# Swapping residues in a minibinder against a maltokinase cap domain protein

The target is a maltokinase N-terminal cap domain-containing protein from Xanthomonadaceae, possibly just one domain of it. Its site combines strands and loops, with aromatic and acidic side chains.

Target sequence: MVAPVVDTWELPDTPGTRAQWEARFGKENLRAETRYGPEGEGEYPVLVLFPDDARKRLVLDLDADRADAAVTGVSVSDAESLWHEASGLRVGMPLAELVALNGASISFFGLDWDYGGTVEDWHDGRLGNPPGASRFRAVTLVAREGADGDAVPVGDSSFRSDDAQWPGIGKDLLVGEIGIHWSMDGTP

Starting binder, a helical chain of 66 residues: MSIVAEQMRKYLKDPEKEEEMIEFLRENIKKMSEEDRNLVLYLLSKSGIRFKEAKEEYKKMMRELQ

Folding the sequences together gives this model.
């Protein structure tokens, strides 16, 4: 088989349009799907790139189910994914490595609820969004397979990556999902 | 820890406080950092229909900042 067609597998800096993604990767490698929100929020359209290959799969949010739709976000959550940021940020990255990449501690929501694992403060580190940026990086942490459930922070509280109460979380928590989101319909 | 993230955490677990959340966001949006503003937008977008009114009002507030 087959060499990779195009790319370094870097998550995009700009969202592009449906047509641009189809031109770049071929329509046959993108599957249109309708997704539902977590609580049954109506239908919203997505385009799934390489839907049957966990290493290459990327979910693209669309602003409309139309050929001329804008892409409003991309996300990846497969542990074996090739997708990453130029910095090296990737699904499966241990929290200790994420903190090193950020250059500062982070704060995140405890696990095991609807917003569990969400990084909520980069503490002015390198992974925070610069002023005026329309591109927002969202990172959600998960426990690694085999982590002791009592040794990771859970619940709807905030926790810091450098909290001595949780000495093992640097290796027990991993990046579970990376999302890149852009202003949709005329900015904020 | 961000005060905005702490307040959002409290509101997001209690759908009955949607109106209070809207008021908090309206009162604080101009003082919030851009990073916090985008975090709030992300969290509300992740909430689906549960916080639909707050999401729509917040999008309006964000547009008005321009």
């Amino acid at each position: 088989m087959v060499a990779p067609v195009v790319d370094t597998w870097e998550l995009p800096d700009t969202p592009g349009t449906r047509a641009q993604w189809e031109a770049r990767f071929g329509k046959e490698n993108l599957r249109a799907e309708t997704r539902y929100g977590p609580e049954g929020e109506g239908e919203y359209p997505v385009l799934v790139l390489f839907p049957d290959d966990a290493r290459k799969r990327l979910v693209l949010d669309l602003d409309a189910d139309r050929a001329d739709a804008a892409v409003t976000g991309v996300s990846v959550s497969d542990a074996e994914s090739l997708w990453h940021e130029a910095s090296g940020l990737r699904v499966g990255m241990p929290l200790a490595e994420l903190v090193a990449l950020n250059g500062a501690s982070i704060s995140f929501f405890g696990l095991d609820w609807d917003y569990g694992g969400t990084v909520e403060d980069w503490h002015d580190g390198r992974l925070g969004n610069p002023p005026g940026a329309s591109r927002f990086r969202a990172v959600t942490l998960v426990a690694r397979e085999g982590a002791d459930g009592d040794a990771v922070p859970v619940g709807d509280s905030s926790f810091r990556s450098d909290d001595a109460q949780w000495p093992g979380i640097g290796k027990d928590l991993l990046v579970g999902e990376i999302g890149i989101h852009w202003s949709m319909d005329g900015t904020p | 820890m961000s005060i905005v993230a702490e307040q959002m955490r409290k509101y997001l677990k209690d759908p009955e406080k949607e109106e209070e959340m809207i008021e908090f966001l309206r009162e604080n949006i101009k003082k919030m950092s851009e990073e916090d503003r985008n975090l709030v937008l992300y969290l509300l977008s992740k909430s689906g229909i549960r916080f639909k009114e707050a999401k729509e009002e917040y999008k309006k507030m964000m547009r008005e900042l321009q």

All structures and binding effects here come from evaluating computer models, not from measurement. Each mutant is compared with the parent, the best design so far.

## E34F and L39E

Binder E34 hydrogen-bonds to the backbone of target G132, and binder L39 rests on target E120 and F136. Do E34F and L39E make a better or a worse binder?

A far worse one, by prediction, with no reliable pose. Lost backbone bonding or a new acid beside target E120 could be responsible.

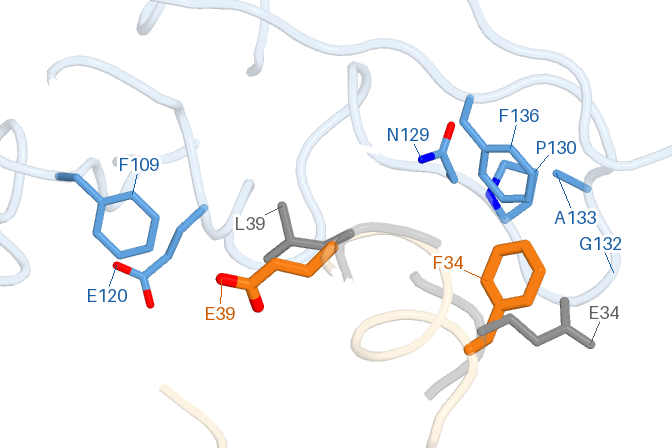
E34F and L39E near target E120, G132 and F136, with old side chains gray, new ones orange and target residues blue. The close-ups each come from a single predicted structure, whose polar contacts are dashed; the discussion ignores those that don't recur across predictions.

## L39H

Is L39H alone, at that same contact with target E120 and F136, bad news for binding?

Yes, very bad news in the model, which finds no convincing placement. This spot probably prefers a nonpolar side chain to histidine's polar ring.

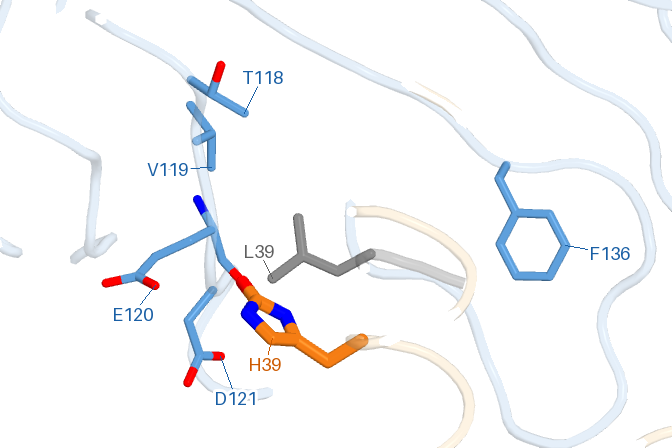
L39H beside target E120 and F136.

## M62L

Binder M62, in helix 4, has no consistent target contact. How does M62L affect the bound state?

It is predicted to be essentially unaltered. Leucine only grazes target D185, and binder L43 picks up target Y115. This conservative, peripheral swap seems to matter little.

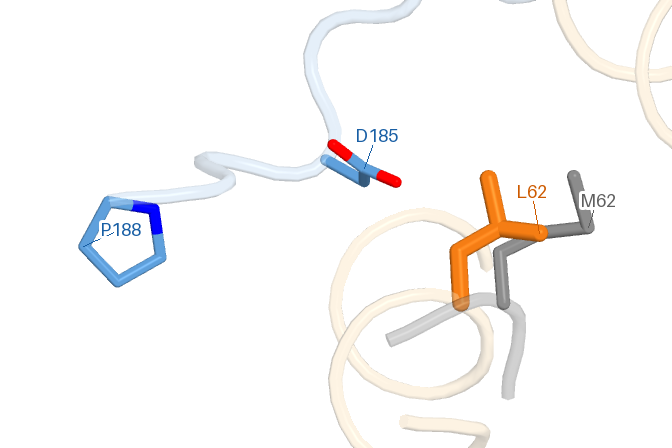
M62L near target D185 and P188.

## K13Y and E34Q

Binder K13 forms a salt bridge with target D156, while binder E34 bonds to target G132. Tighter or looser binding after K13Y and E34Q?

Looser, the model suggests, and the pose is uncertain. Tyrosine cannot keep the salt bridge, but the glutamine may share the blame.

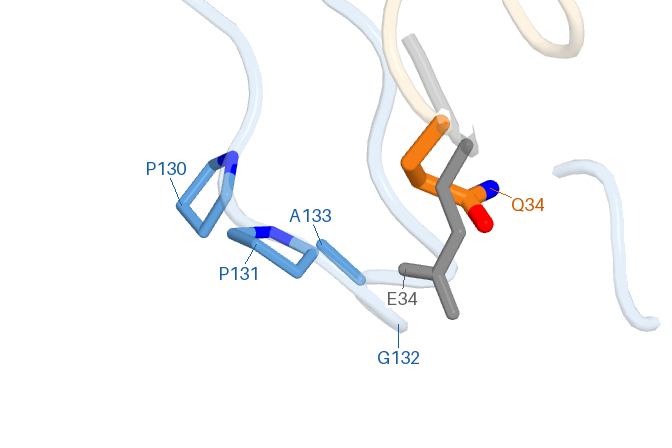
E34Q beside target P130 through A133.

## E35M and R50E

Binder E35 brushes target W122, G128, N129 and F136; binder R50 forms salt bridges with target E39 and D114. Do E35M and R50E improve or worsen the binder?

They are predicted to worsen it greatly, leaving no dependable pose. Reversing the charge next to two target acids is a plausible cause, though methionine's part is unknown.

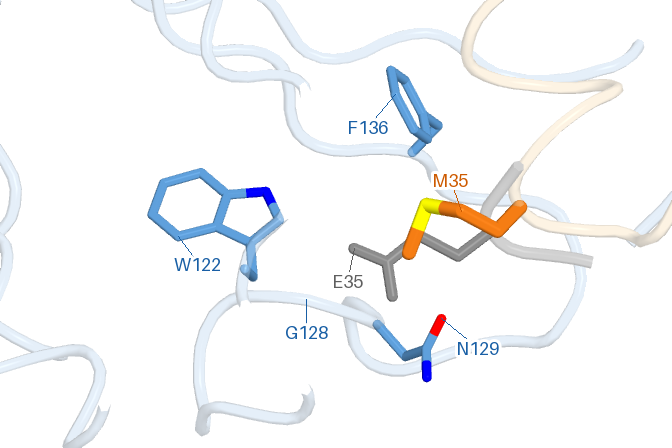
E35M near target W122, G128, N129 and F136.

## L39E and Y42Q

Binder L39 meets target E120 and F136, and binder Y42 lies against target F136, A138 and H181. Are L39E and Y42Q bad news?

Yes, binding is expected to suffer badly, and no clear pose emerges. Making both side chains polar probably strips helix 3 of much of its packing surface.

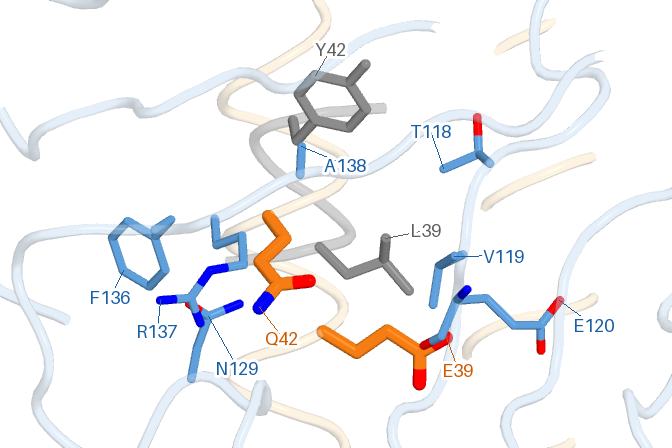
Y42Q and L39E near target E120, F136 and A138.

## S47A

Binder S47 lightly touches target E39 and Y115. What does S47A do to the bound state?

Very little, as computed. Alanine still skims target Y115, suggesting that the hydroxyl contributes little in this parent.

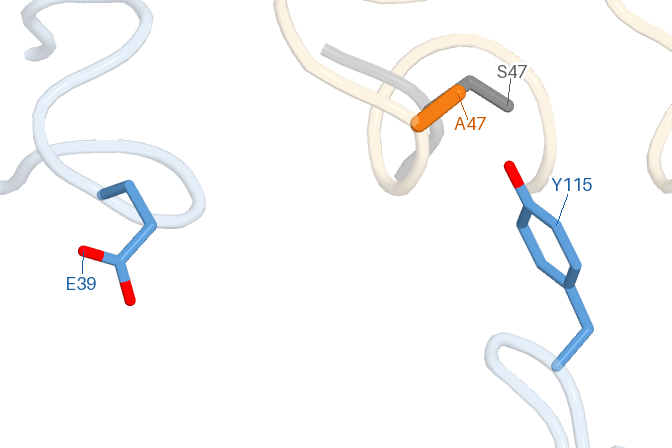
S47A near target E39 and Y115.

## E35L and Y42E

Binder E35 sits loosely by target W122 and N129, while binder Y42 covers target F136, A138 and H181. Tighter or looser after E35L and Y42E?

Much looser, by prediction, with no trustworthy pose. Trading an aromatic ring for a charge against the target's strands may be costly, although the leucine could also contribute.

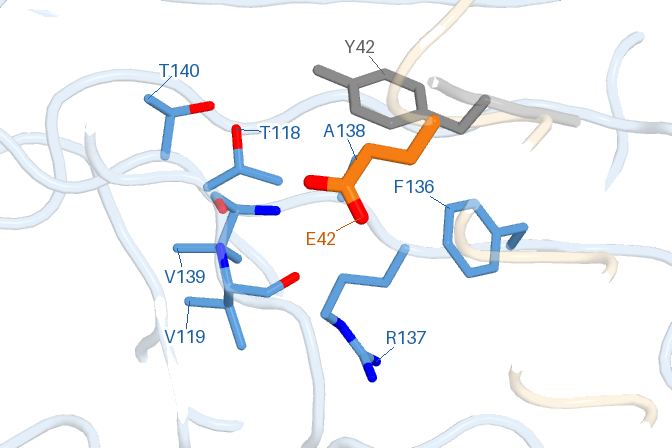
Y42E near target F136, A138 and T140.

## N38G and I49K

Binder N38 contacts target F136, and binder I49, in a loop, contacts target E39. Do N38G and I49K give a better or a worse binder?

A far better one, the model predicts, and this mutant becomes the parent. The pose shifts: glycine hardly touches target F136, and lysine lies on target G42. Binder Y42 leaves target F136 and now hydrogen-bonds to target T140 and E177. Binder K13 gains target W113 and binder E34 gains target P130, though binder E35 approaches the like-charged target D121.

Glycine may let helix 3 reseat, and lysine may suit the acidic surroundings of target G42. Neither swap can be credited alone.

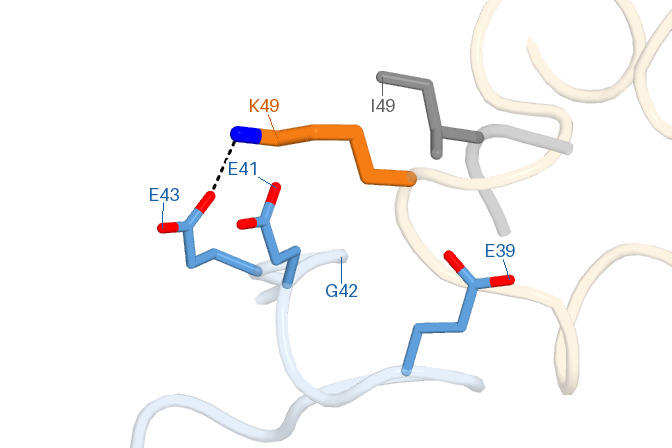
I49K beside target E39, E41, G42 and E43.

## Y42H and L43Y

Besides its hydrogen bonds, binder Y42 now contacts target T118, A138 and H181; binder L43 contacts target F109, Y115 and T118. Are Y42H and L43Y bad news?

Yes, the predicted loss is large. Histidine bonds to target H181 but not T140 or E177, both new residues lose target T118, and binder A5 and R9 shed contacts. Histidine may be too short, or tyrosine too bulky.

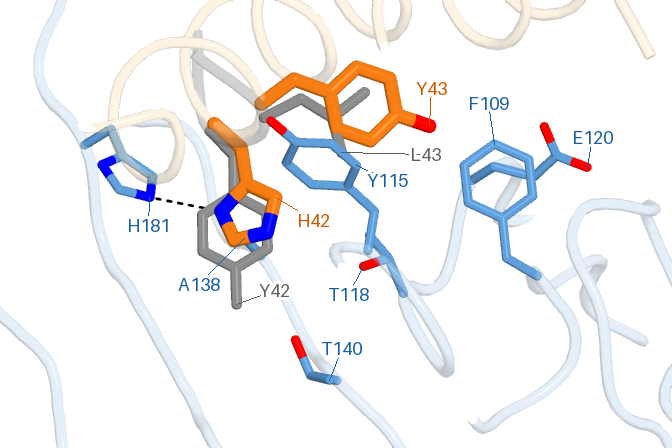
Y42H and L43Y among target F109, Y115, T118, T140 and H181.

## E35D

Binder E35 touches target W122 and G128, bonds to the W122 backbone, and sits near target D121. How does E35D affect the bound state?

It is predicted to be stabilised, and the swap is carried forward. Aspartate gives up target W122 but hydrogen-bonds to both the backbone and side chain of target N129. Target D121 remains close, so the gain probably reflects a better fit for the shorter acid, despite binder L43 and K46 losing contact with target T118 and T140.

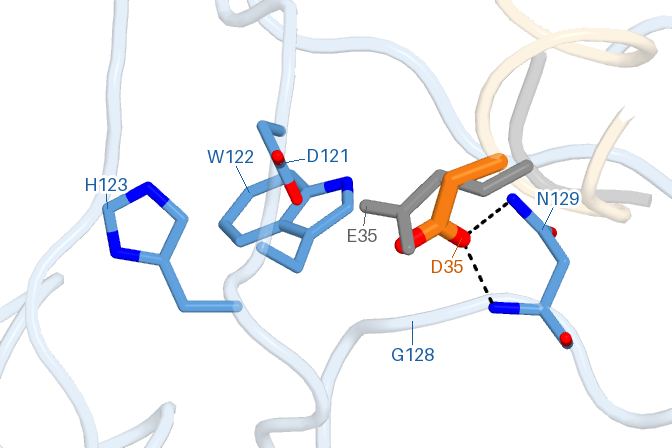
E35D among target D121, W122, G128 and N129.

## L43E

Binder L43 nestles against target F109 and Y115. Tighter or looser after L43E?

Far looser, as modelled. The new residue keeps target Y115, adding a backbone hydrogen bond, but loses target F109, as does binder A5. New contacts elsewhere do not compensate, probably because a charge suits this aromatic patch poorly.

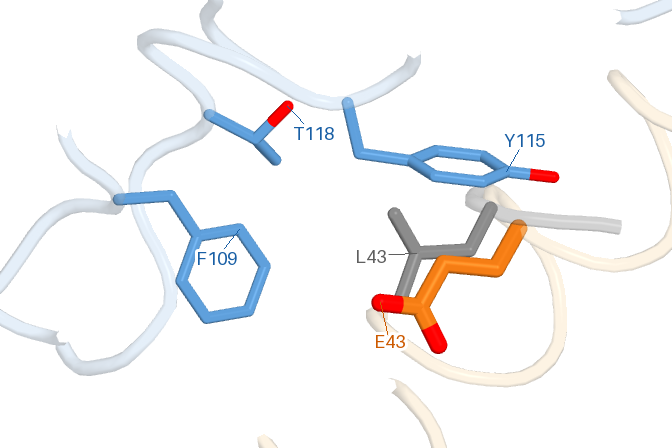
L43E near target F109, Y115 and T118.

## L39K and F51K

Binder L39 leans on target E120, and binder F51 just reaches target Y115. Better or worse with L39K and F51K?

Far worse by prediction, with no settled pose. Even a charge opposite to target E120 may be no substitute for leucine's packing, though losing phenylalanine could also disturb the binder's fold.

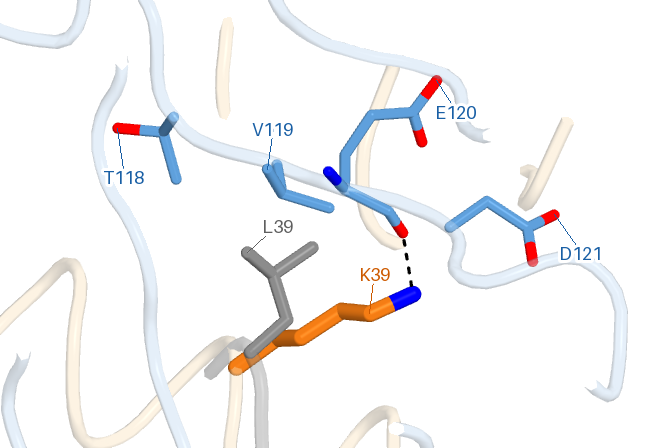
L39K beside target E120 and D121.

## D35G and K49A

Binder D35 bonds to target N129, and binder K49 lies on target G42. Are D35G and K49A bad news?

Yes, predicted binding falls sharply. Alanine keeps target G42, but glycine holds no steady contact, and binder E34 loses target N129 and G132. A weakened grip on that loop is a likely cause, though the missing lysine charge may matter too.

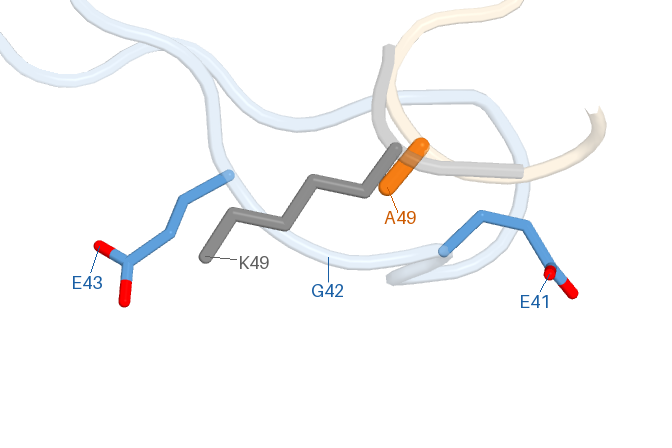
K49A beside target E41, G42 and E43.

## F51Y

Binder F51 makes glancing contact with target Y115. How does F51Y affect the bound state?

The model leaves it about the same, so the parent stays. Tyrosine makes the same faint contact, its hydroxyl apparently adding little, although binder L43 and K46 regain target T118 and T140.

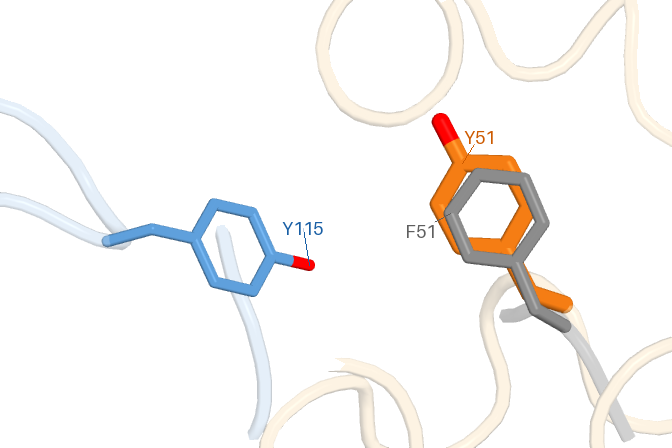
F51Y near target Y115.

## What the target wants

The best design carries E35D, N38G and I49K. It is predicted to bind far better than the starting binder, with a confidently modelled interface.

Its sequence: MSIVAEQMRKYLKDPEKEEEMIEFLRENIKKMSEDDRGLVLYLLSKSGKRFKEAKEEYKKMMRELQ

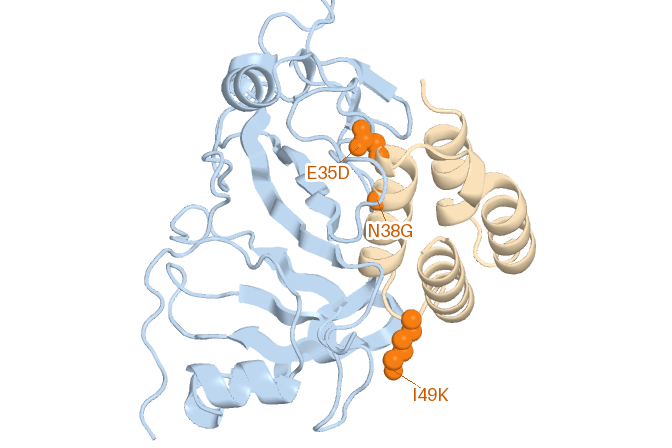
The whole final complex, with the target pale blue, the binder pale orange and changed side chains as orange spheres.

The predictions favor nonpolar leucines at binder positions 39 and 43, against target E120 and the F109/Y115 patch, and a short acid at binder 35 for target N129. Single swaps support all three.

Paired swaps and contacts also favor binder Y42 reaching target T140 and E177, binder E34 bonding to target G132, and binder G38 together with K49. Positive binder residues meet target acids: R9 and K13 at D156, K46 at E177, and R50 at E39.

Conservative swaps at binder 47, 51 and 62 appear neutral. The predictions argue against polar or charged side chains at binder 39 and 43 and, less directly, against replacing Y42 or removing the positive charges of K13 and R50.